The binder covers a surface of a bacterial DUF4304 domain-containing protein made up of several strands, the loops around them and a small part of one helix. Aromatic, polar and charged side chains all line this surface. The starting design is a 64-residue minibinder with three helices.

Target sequence: MSKKPREIFLKGCNEIAEVLILHGFKVAQKGQTVSKRPNKDITLQVYFQSSHYNDENSVTIIPHITVYSKAVKTFDIKAYKNEYCTGIVWGKQLCYILGAEYKIWNLAKTSYARTVSEIQKALTDTVLPLFDVFCKSSDEIIEYGITQKLDISLSYFLVFGGKETAEQVFQTKINQCRYKGQYMKLYNTLLNMKEDNIDPKYNEFVGAGEMKMAYLQGLRLR

Starting binder sequence: MTFEEELEDEIEKLAKEYGDSDELYDELEKAATKVAKKYPDESHGYYAMFPFIFEKAEKIVKKQ

Modelled complex:
Amino acid sequence: MSKKPREIFLKGCNEIAEVLILHGFKVAQKGQTVSKRPNKDITLQVYFQSSHYNDENSVTIIPHITVYSKAVKTFDIKAYKNEYCTGIVWGKQLCYILGAEYKIWNLAKTSYARTVSEIQKALTDTVLPLFDVFCKSSDEIIEYGITQKLDISLSYFLVFGGKETAEQVFQTKINQCRYKGQYMKLYNTLLNMKEDNIDPKYNEFVGAGEMKMAYLQGLRLR
Amino acid sequence: MTFEEELEDEIEKLAKEYGDSDELYDELEKAATKVAKKYPDESHGYYAMFPFIFEKAEKIVKKQ
Repeated sequence: MSKKPREIFLKGCNEIAEVLILHGFKVAQKGQTVSKRPNKDITLQVYFQSSHYNDENSVTIIPHITVYSKAVKTFDIKAYKNEYCTGIVWGKQLCYILGAEYKIWNLAKTSYARTVSEIQKALTDTVLPLFDVFCKSSDEIIEYGITQKLDISLSYFLVFGGKETAEQVFQTKINQCRYKGQYMKLYNTLLNMKEDNIDPKYNEFVGAGEMKMAYLQGLRLR
Repeated sequence: MTFEEELEDEIEKLAKEYGDSDELYDELEKAATKVAKKYPDESHGYYAMFPFIFEKAEKIVKKQ
């Protein structure tokens, strides 16, 4: 009578998704992905990551919240020289949106109902209001991202905000980063490289590719 | 061979092997995780790619 972990996982995904369906989201990939296209450019997405180590007692679900832009995708493919770019504008695991340490929810056995309820509440109370921001105009999204210091993709600012705005955002991000020395070391290296030798697809460290892309787009740090 | 090239090879292989099955998605996640560990400099945040990996596999399955 017990069900395979995969069946329990998908059942949980589809039950959680009901609160999103009420808001116009559509289910795909047998319930693992729930998405909405509020306009021609933006896709709002919730993806439920599983684990291949699931068993009768532990059925992992890790929700990921992501916003994509078609215009950013087109830009990134060219700017990063990478056909696999998806156009990410912003994304974060649900637990980090809630301000928690890394957390894994469990759908197994007696944890099932509480996990479904907790994630549904987080989606309704926290995620949907955040998604509403991304349904606004590009000018409003840019304003929100700057004033609330939301980690919006630099590409979004380049596409919709212009070079001057993107350069200011890029400078602010580097100035506030824990690893500023590492970024500045890379930047100084780029100043002495031929542009043909700069590969923004390759990330020596988190953010290296974005710095290389920014440099190739003509952004400069003070 | 790049992270994306090896990942594409795994997607094709798994789509052929598992077809339109629930197991396909588990196998795709497992394979993508293994490939990402081989290319740590290229695969930061690879979990965000999983829905697109699934979409690519589904297109291959439909063409079979």

All structures and binding effects described here are computed predictions, not measurements. Each mutant is made from, and compared with, the parent, meaning the best design at that point.

## Mutant 1: F54->Y and K56->I

With F54->Y and K56->I, both in binder helix 3, predicted binding is far weaker than for the starting design. In the parent, F54 rests against target Q29, Q32 and Y47, and K56 against target Y84. The mutant cannot be placed reliably, so its contacts are unknown. The added hydroxyl may crowd the site around position 54, but either change could be responsible.

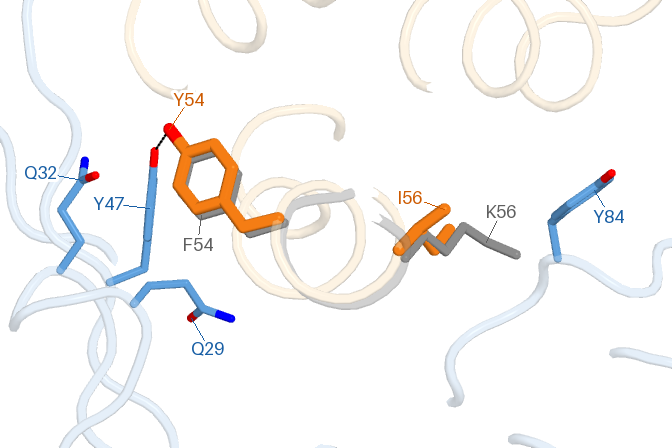
F54->Y and K56->I, with old side chains in gray, new ones in orange and target Q29, Q32, Y47 and Y84 in blue. The close-ups each come from a single predicted structure, whose polar contacts are dashed; only those that persist from model to model count as bonds in the text.

## Mutant 2: E58->Y

E58->Y, in helix 3, scores below the parent. The glutamate only grazes target Q29, and the mutant's placement is uncertain. So marginal a contact explains little, though a bulky ring may suit this polar edge poorly.

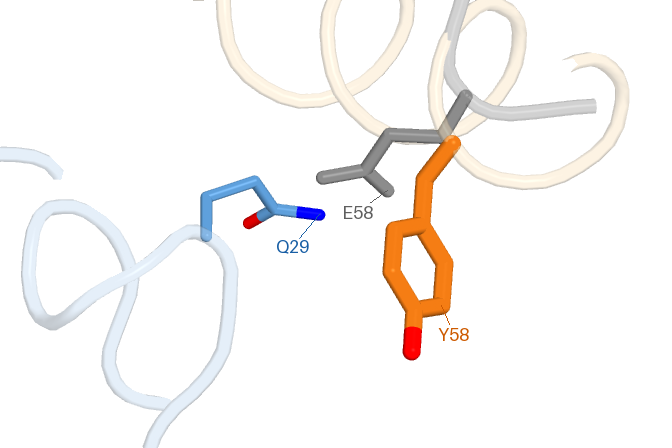
E58->Y beside target Q29.

## Mutant 3: Y25->K and D41->Q

Combining Y25->K in helix 2 with D41->Q in the following loop makes the design far less likely to bind, by the model. Parent Y25 lies against target Q29 and K30, while D41 hydrogen-bonds to target Y202 and, backbone to backbone, to target N203. No dependable complex emerges for the mutant. Lysine removes an aromatic surface and may repel target K30, but its effect cannot be separated from the glutamine's.

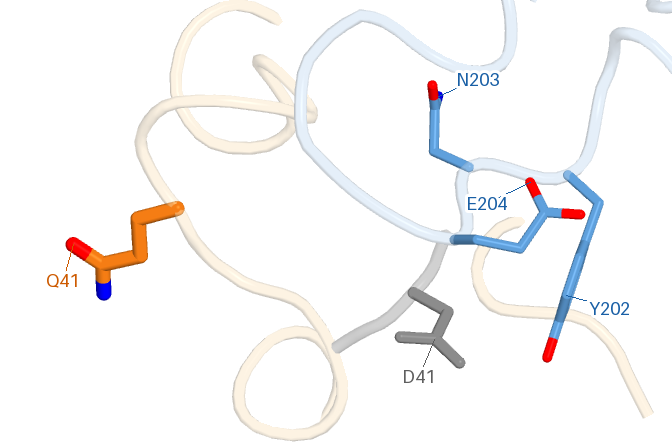
D41->Q laid onto the parent's pose, with target Y202, N203 and E204.

## Mutant 4: F54->T

The single change F54->T in helix 3 scores far below the parent. Threonine is short and branched, and probably cannot span target Q29, Q32 and Y47 as the phenyl ring does; it also favors helices less. The mutant's contacts are uncertain, but the result shows that position 54 matters by itself.

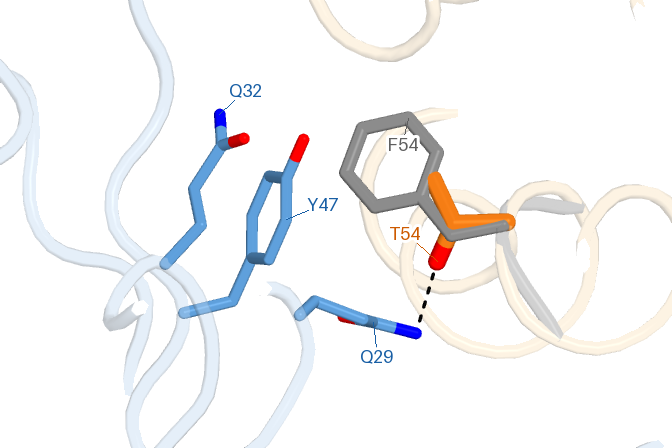
F54->T with target Q29, Q32 and Y47.

## Mutant 5: E4->S and D26->E

E4->S in helix 1 and D26->E in helix 2 leave predicted binding about the same, and neither is kept. Serine still touches target Y84 but gives up the hydrogen bond to target N82 and the salt bridge to target K201. E26 stays against target R6 without the aspartate's salt bridge. These polar links appear dispensable, perhaps because water competes for them.

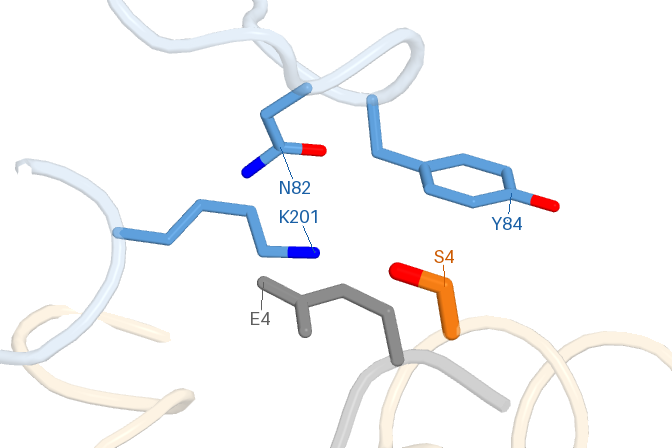
E4->S with target N82, Y84 and K201.

## Mutant 6: F52->L

F52->L, in helix 3, scores about level with the parent and is not retained. Phenylalanine contacts target Y68 and T86, whereas leucine reaches only the latter. Binder A48 also loses its backbone hydrogen bond to target Y68, and F54 its contact with target Q32. A smaller hydrophobic side chain nonetheless seems sufficient.

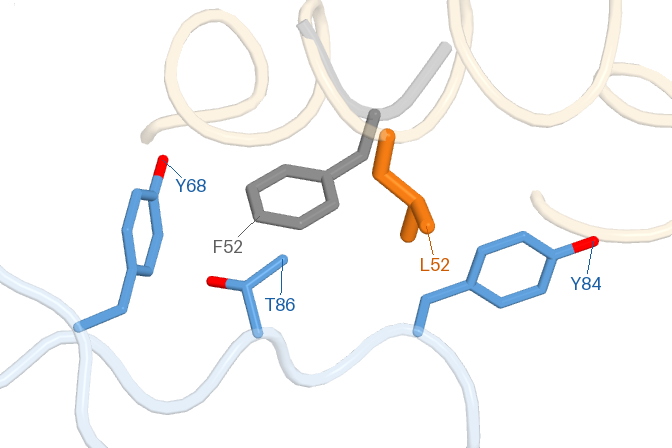
F52->L with target Y68, Y84 and T86.

## Mutant 7: E29->K

Predicted binding is far weaker after E29->K in helix 2. The parent's carboxylate accepts hydrogen bonds from target Q32 and Y47, and the mutant has no trustworthy placement. Lysine's side chain cannot accept those bonds and would bring positive charge near target R6, either of which could explain the loss.

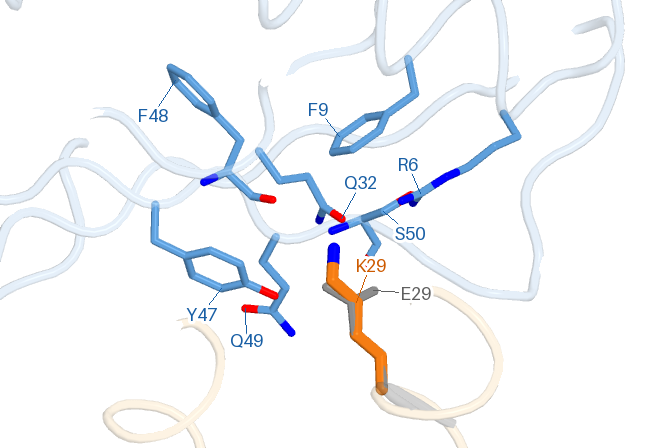
E29->K laid onto the parent's pose, with target R6, F9, Q32, Y47, F48, Q49 and S50.

## Mutant 8: F50->M

F50->M, in helix 3, scores far above the starting design, and this mutant becomes the parent. Both side chains lie against target Y47, so the contact differences arise elsewhere. Binder E29 gains a hydrogen bond to the backbone of target S50, and P51 gains contact with target T33 while losing its backbone bond to target Q29. D41 parts from target Y202. Flexible methionine may let the helices settle onto the strands more comfortably than a rigid ring allows.

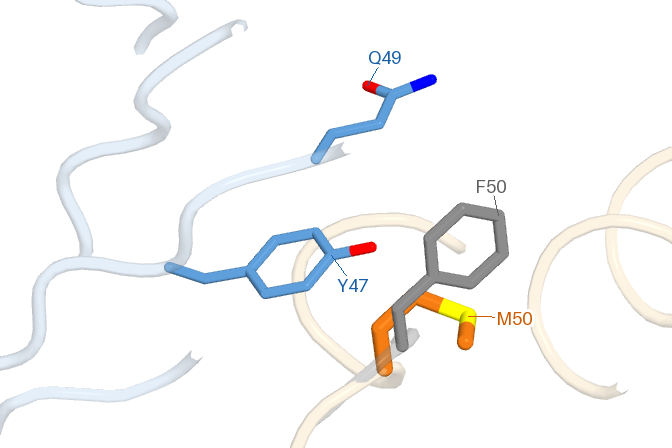
F50->M with target Y47 and Q49.

## Mutant 9: P40->L

By the model, P40->L in the loop between helices 2 and 3 is far less likely to bind than the new parent. Neither residue makes lasting contact with the target. However, binder D41 loses its backbone bond to target N203, E42 its contact with target Y202, and E29 its bond to target S50. Proline's restricted backbone probably holds the loop in a shape that positions its neighbors.

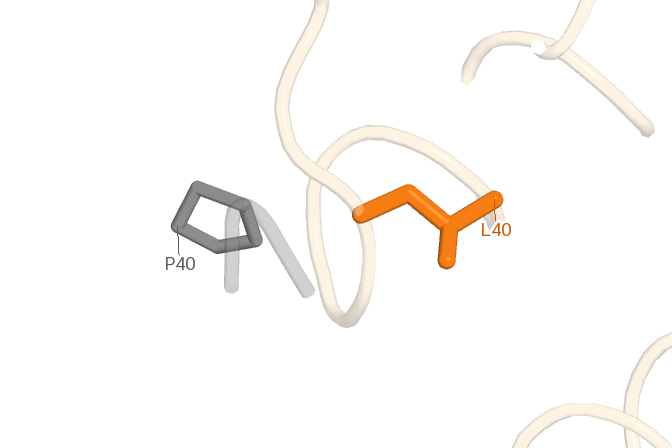
P40->L, with no target residue near enough to draw.

## Mutant 10: A48->Q and P51->I

Together, A48->Q and P51->I in helix 3 weaken predicted binding. Glutamine preserves alanine's backbone bond to target Y68 and contact with target I88. Isoleucine keeps proline's contact with target Q45 but exchanges target T33 and Y47 for Y68. New contacts from binder E29, F52 and F54 do not compensate. The rearrangement points toward position 51, although neither change is tested alone.

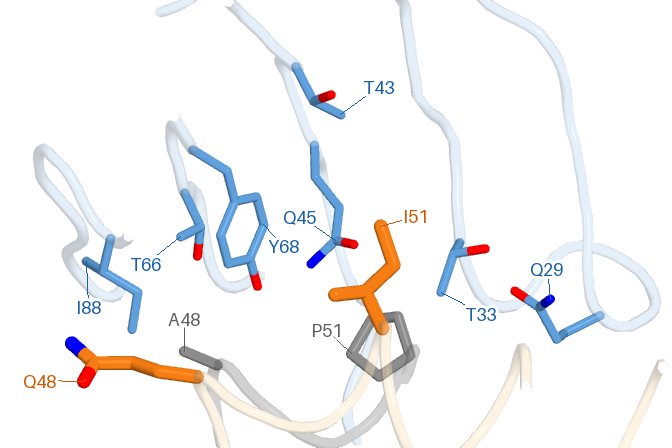
A48->Q and P51->I with target Q29, T33, T43, Q45, T66, Y68 and I88.

## Mutant 11: E8->D

Predicted binding is essentially unchanged by E8->D in helix 1, so the parent stays. Both acids touch and hydrogen-bond to target Y84, and binder E58 gains a hydrogen bond to target Q29. Side-chain length appears to matter little for this contact.

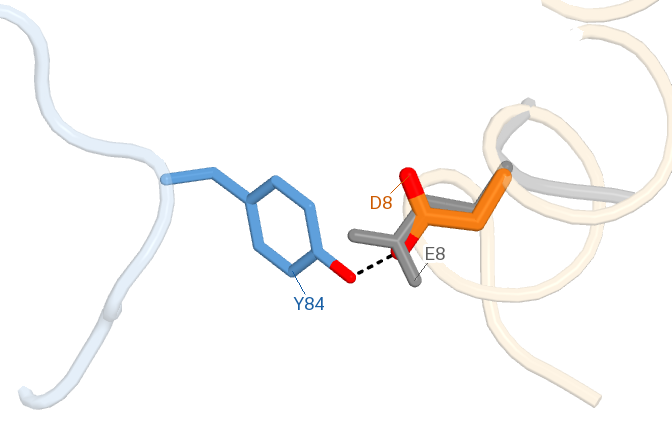
E8->D beside target Y84.

## Mutant 12: K30->T and P51->S

The mutant carrying K30->T in binder helix 2 and P51->S in helix 3 scores below the parent. Threonine hardly reaches target H52, where lysine rests. Serine only brushes target Q45 and Y68, whereas proline sits against target T33, Q45 and Y47. Binder F52 gains contact with target Y84, but looser packing at either changed site plausibly outweighs that.

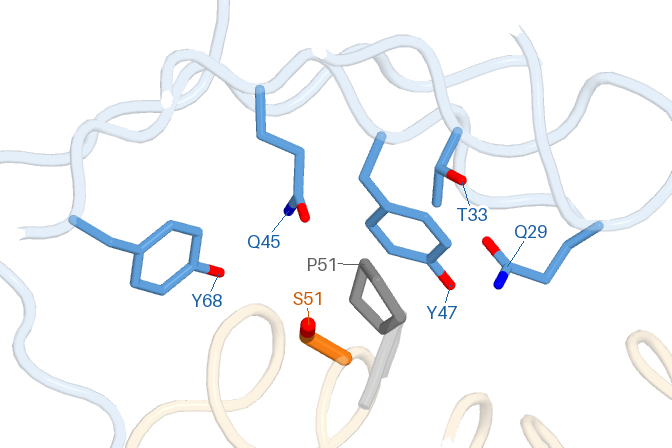
P51->S with target Q29, T33, Q45, Y47 and Y68.

## Mutant 13: D22->R

D22->R, in the loop before helix 2, makes binding less likely in the model. Aspartate forms a salt bridge with target K30, while arginine merely lies against target L10 and K30. Replacing an attractive charge pair with like charges probably accounts for the decline, despite a new hydrogen bond from binder H44 to the backbone of target N203.

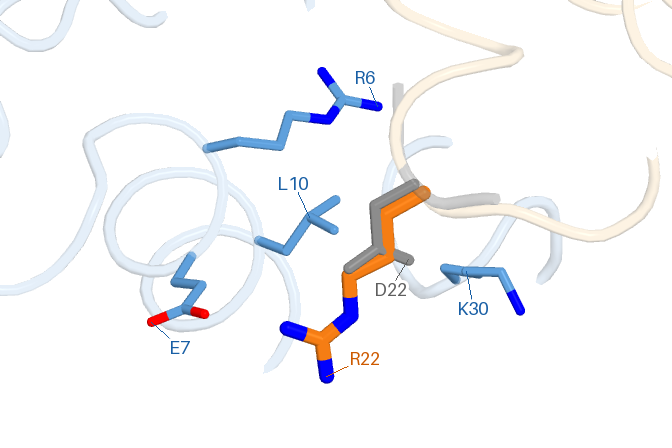
D22->R with target R6, E7, L10 and K30.

## Mutant 14: D41->N

Predicted binding is stronger with the loop change D41->N, which is carried forward. Aspartate touches target N203 and bonds to it backbone to backbone. Asparagine hydrogen-bonds to the backbone of target N203 and E204 and contacts target N203 and F205. Binder E42 trades its contact with target Y202 for a bond to the target N203 backbone, while E4 loses its salt bridge to target K201 and E8 its hydrogen bond to target Y84. The gain could reflect the amide's ability to donate hydrogen bonds, or removal of a negative charge near target E204.

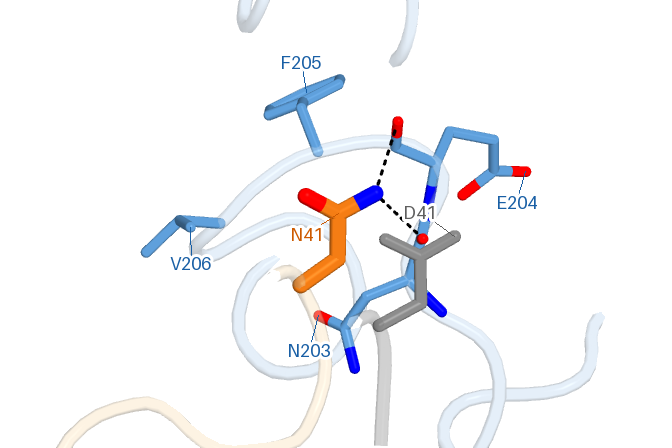
D41->N with target N203, E204, F205 and V206.

## Mutant 15: N41->V

At the same loop position, N41->V scores on a par with the parent, which keeps its asparagine. Valine lacks the bonds to target N203 and E204 and only skims target V206. Binder E42 and H44 also lose contacts, but T2 and E5 engage target K201, and the P40 backbone bonds to target N203. Since both neutral residues serve, shedding aspartate's charge may matter more than any particular hydrogen bond.

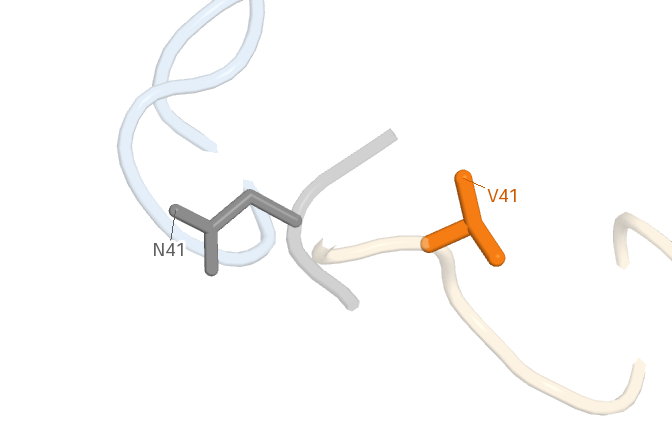
N41->V with the parent laid onto the new pose and no target residue near enough to draw.

## Mutant 16: E8->Y and Y47->E

With E8->Y in binder helix 1 and Y47->E in binder helix 3, the design is more likely to bind, by the model, and becomes the parent. Y8 lies against target Y84, as the glutamate does. E47 keeps the tyrosine's contact with target H64 but loses its contact and hydrogen bond with target Q49. Aromatic packing at position 8 or an acid beside the histidine could help, but the two are not separated.

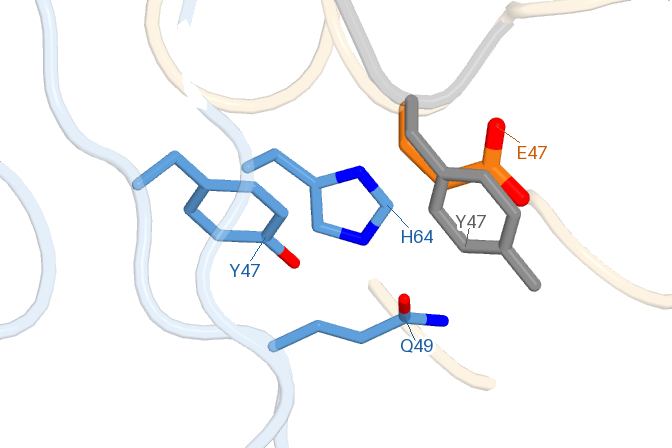
Binder Y47->E with target Y47, Q49 and H64.

## Mutant 17: A48->N

A48->N in helix 3 makes no appreciable difference to predicted binding and is not adopted. The backbone bond to target Y68 persists, and asparagine adds a hydrogen bond to target T66 and contacts with target T66 and I88. The cost of stripping water from the amide may cancel these gains.

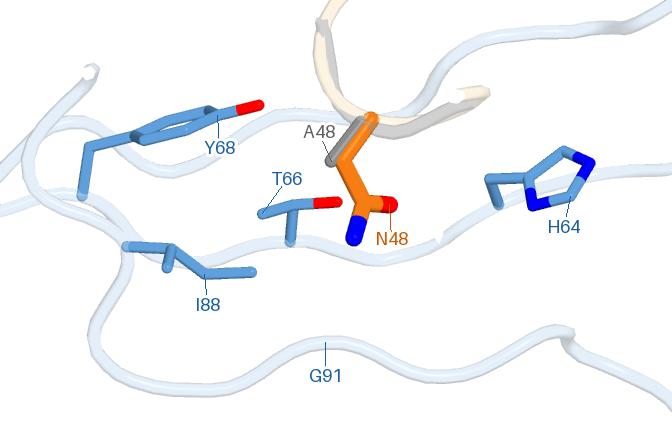
A48->N with target H64, T66, Y68, I88 and G91.

## The final design

The best design is mutant 16, which carries E8->Y, D41->N, Y47->E and F50->M. It scores far above the starting design, and its interface is predicted with confidence.

Final binder sequence: MTFEEELYDEIEKLAKEYGDSDELYDELEKAATKVAKKYPNESHGYEAMMPFIFEKAEKIVKKQ

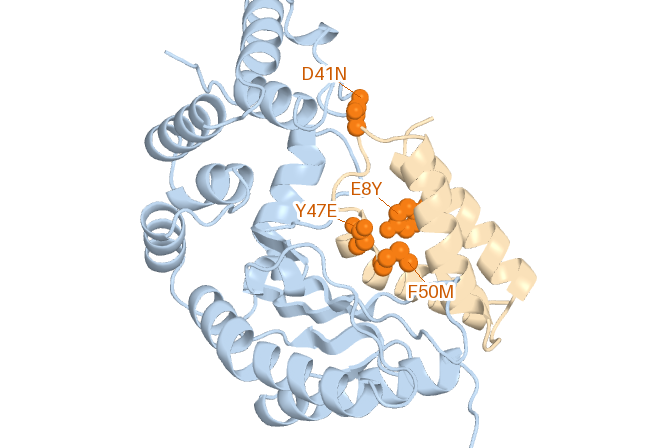
The final complex, with the target in pale blue, the binder in pale orange and side chains that differ from the start as orange spheres.

## What the target wants from a binder

The predictions favor an interface centered on target Y47 and its neighbors. On the binder, this calls for a hydrogen-bond-accepting glutamate at 29, a phenyl ring at 54, and flexible methionine rather than phenylalanine at 50. Proline at 51 and tyrosine at 25 also appear worth keeping, although that evidence comes from paired changes.

Around this center, the predictions favor an acid at binder position 22 facing target K30, proline at 40, and an uncharged residue at 41 beside the target loop containing N203 and E204. Binder Y8 and E47 are favored as a pair. Positions 4, 26, 48 and 52 tolerate some variation, and extra contacts alone do not ensure stronger predicted binding. The changes to avoid are charge reversal at 22 or 29, a small side chain at 54, tyrosine at 58, and leucine in place of the loop proline at 40.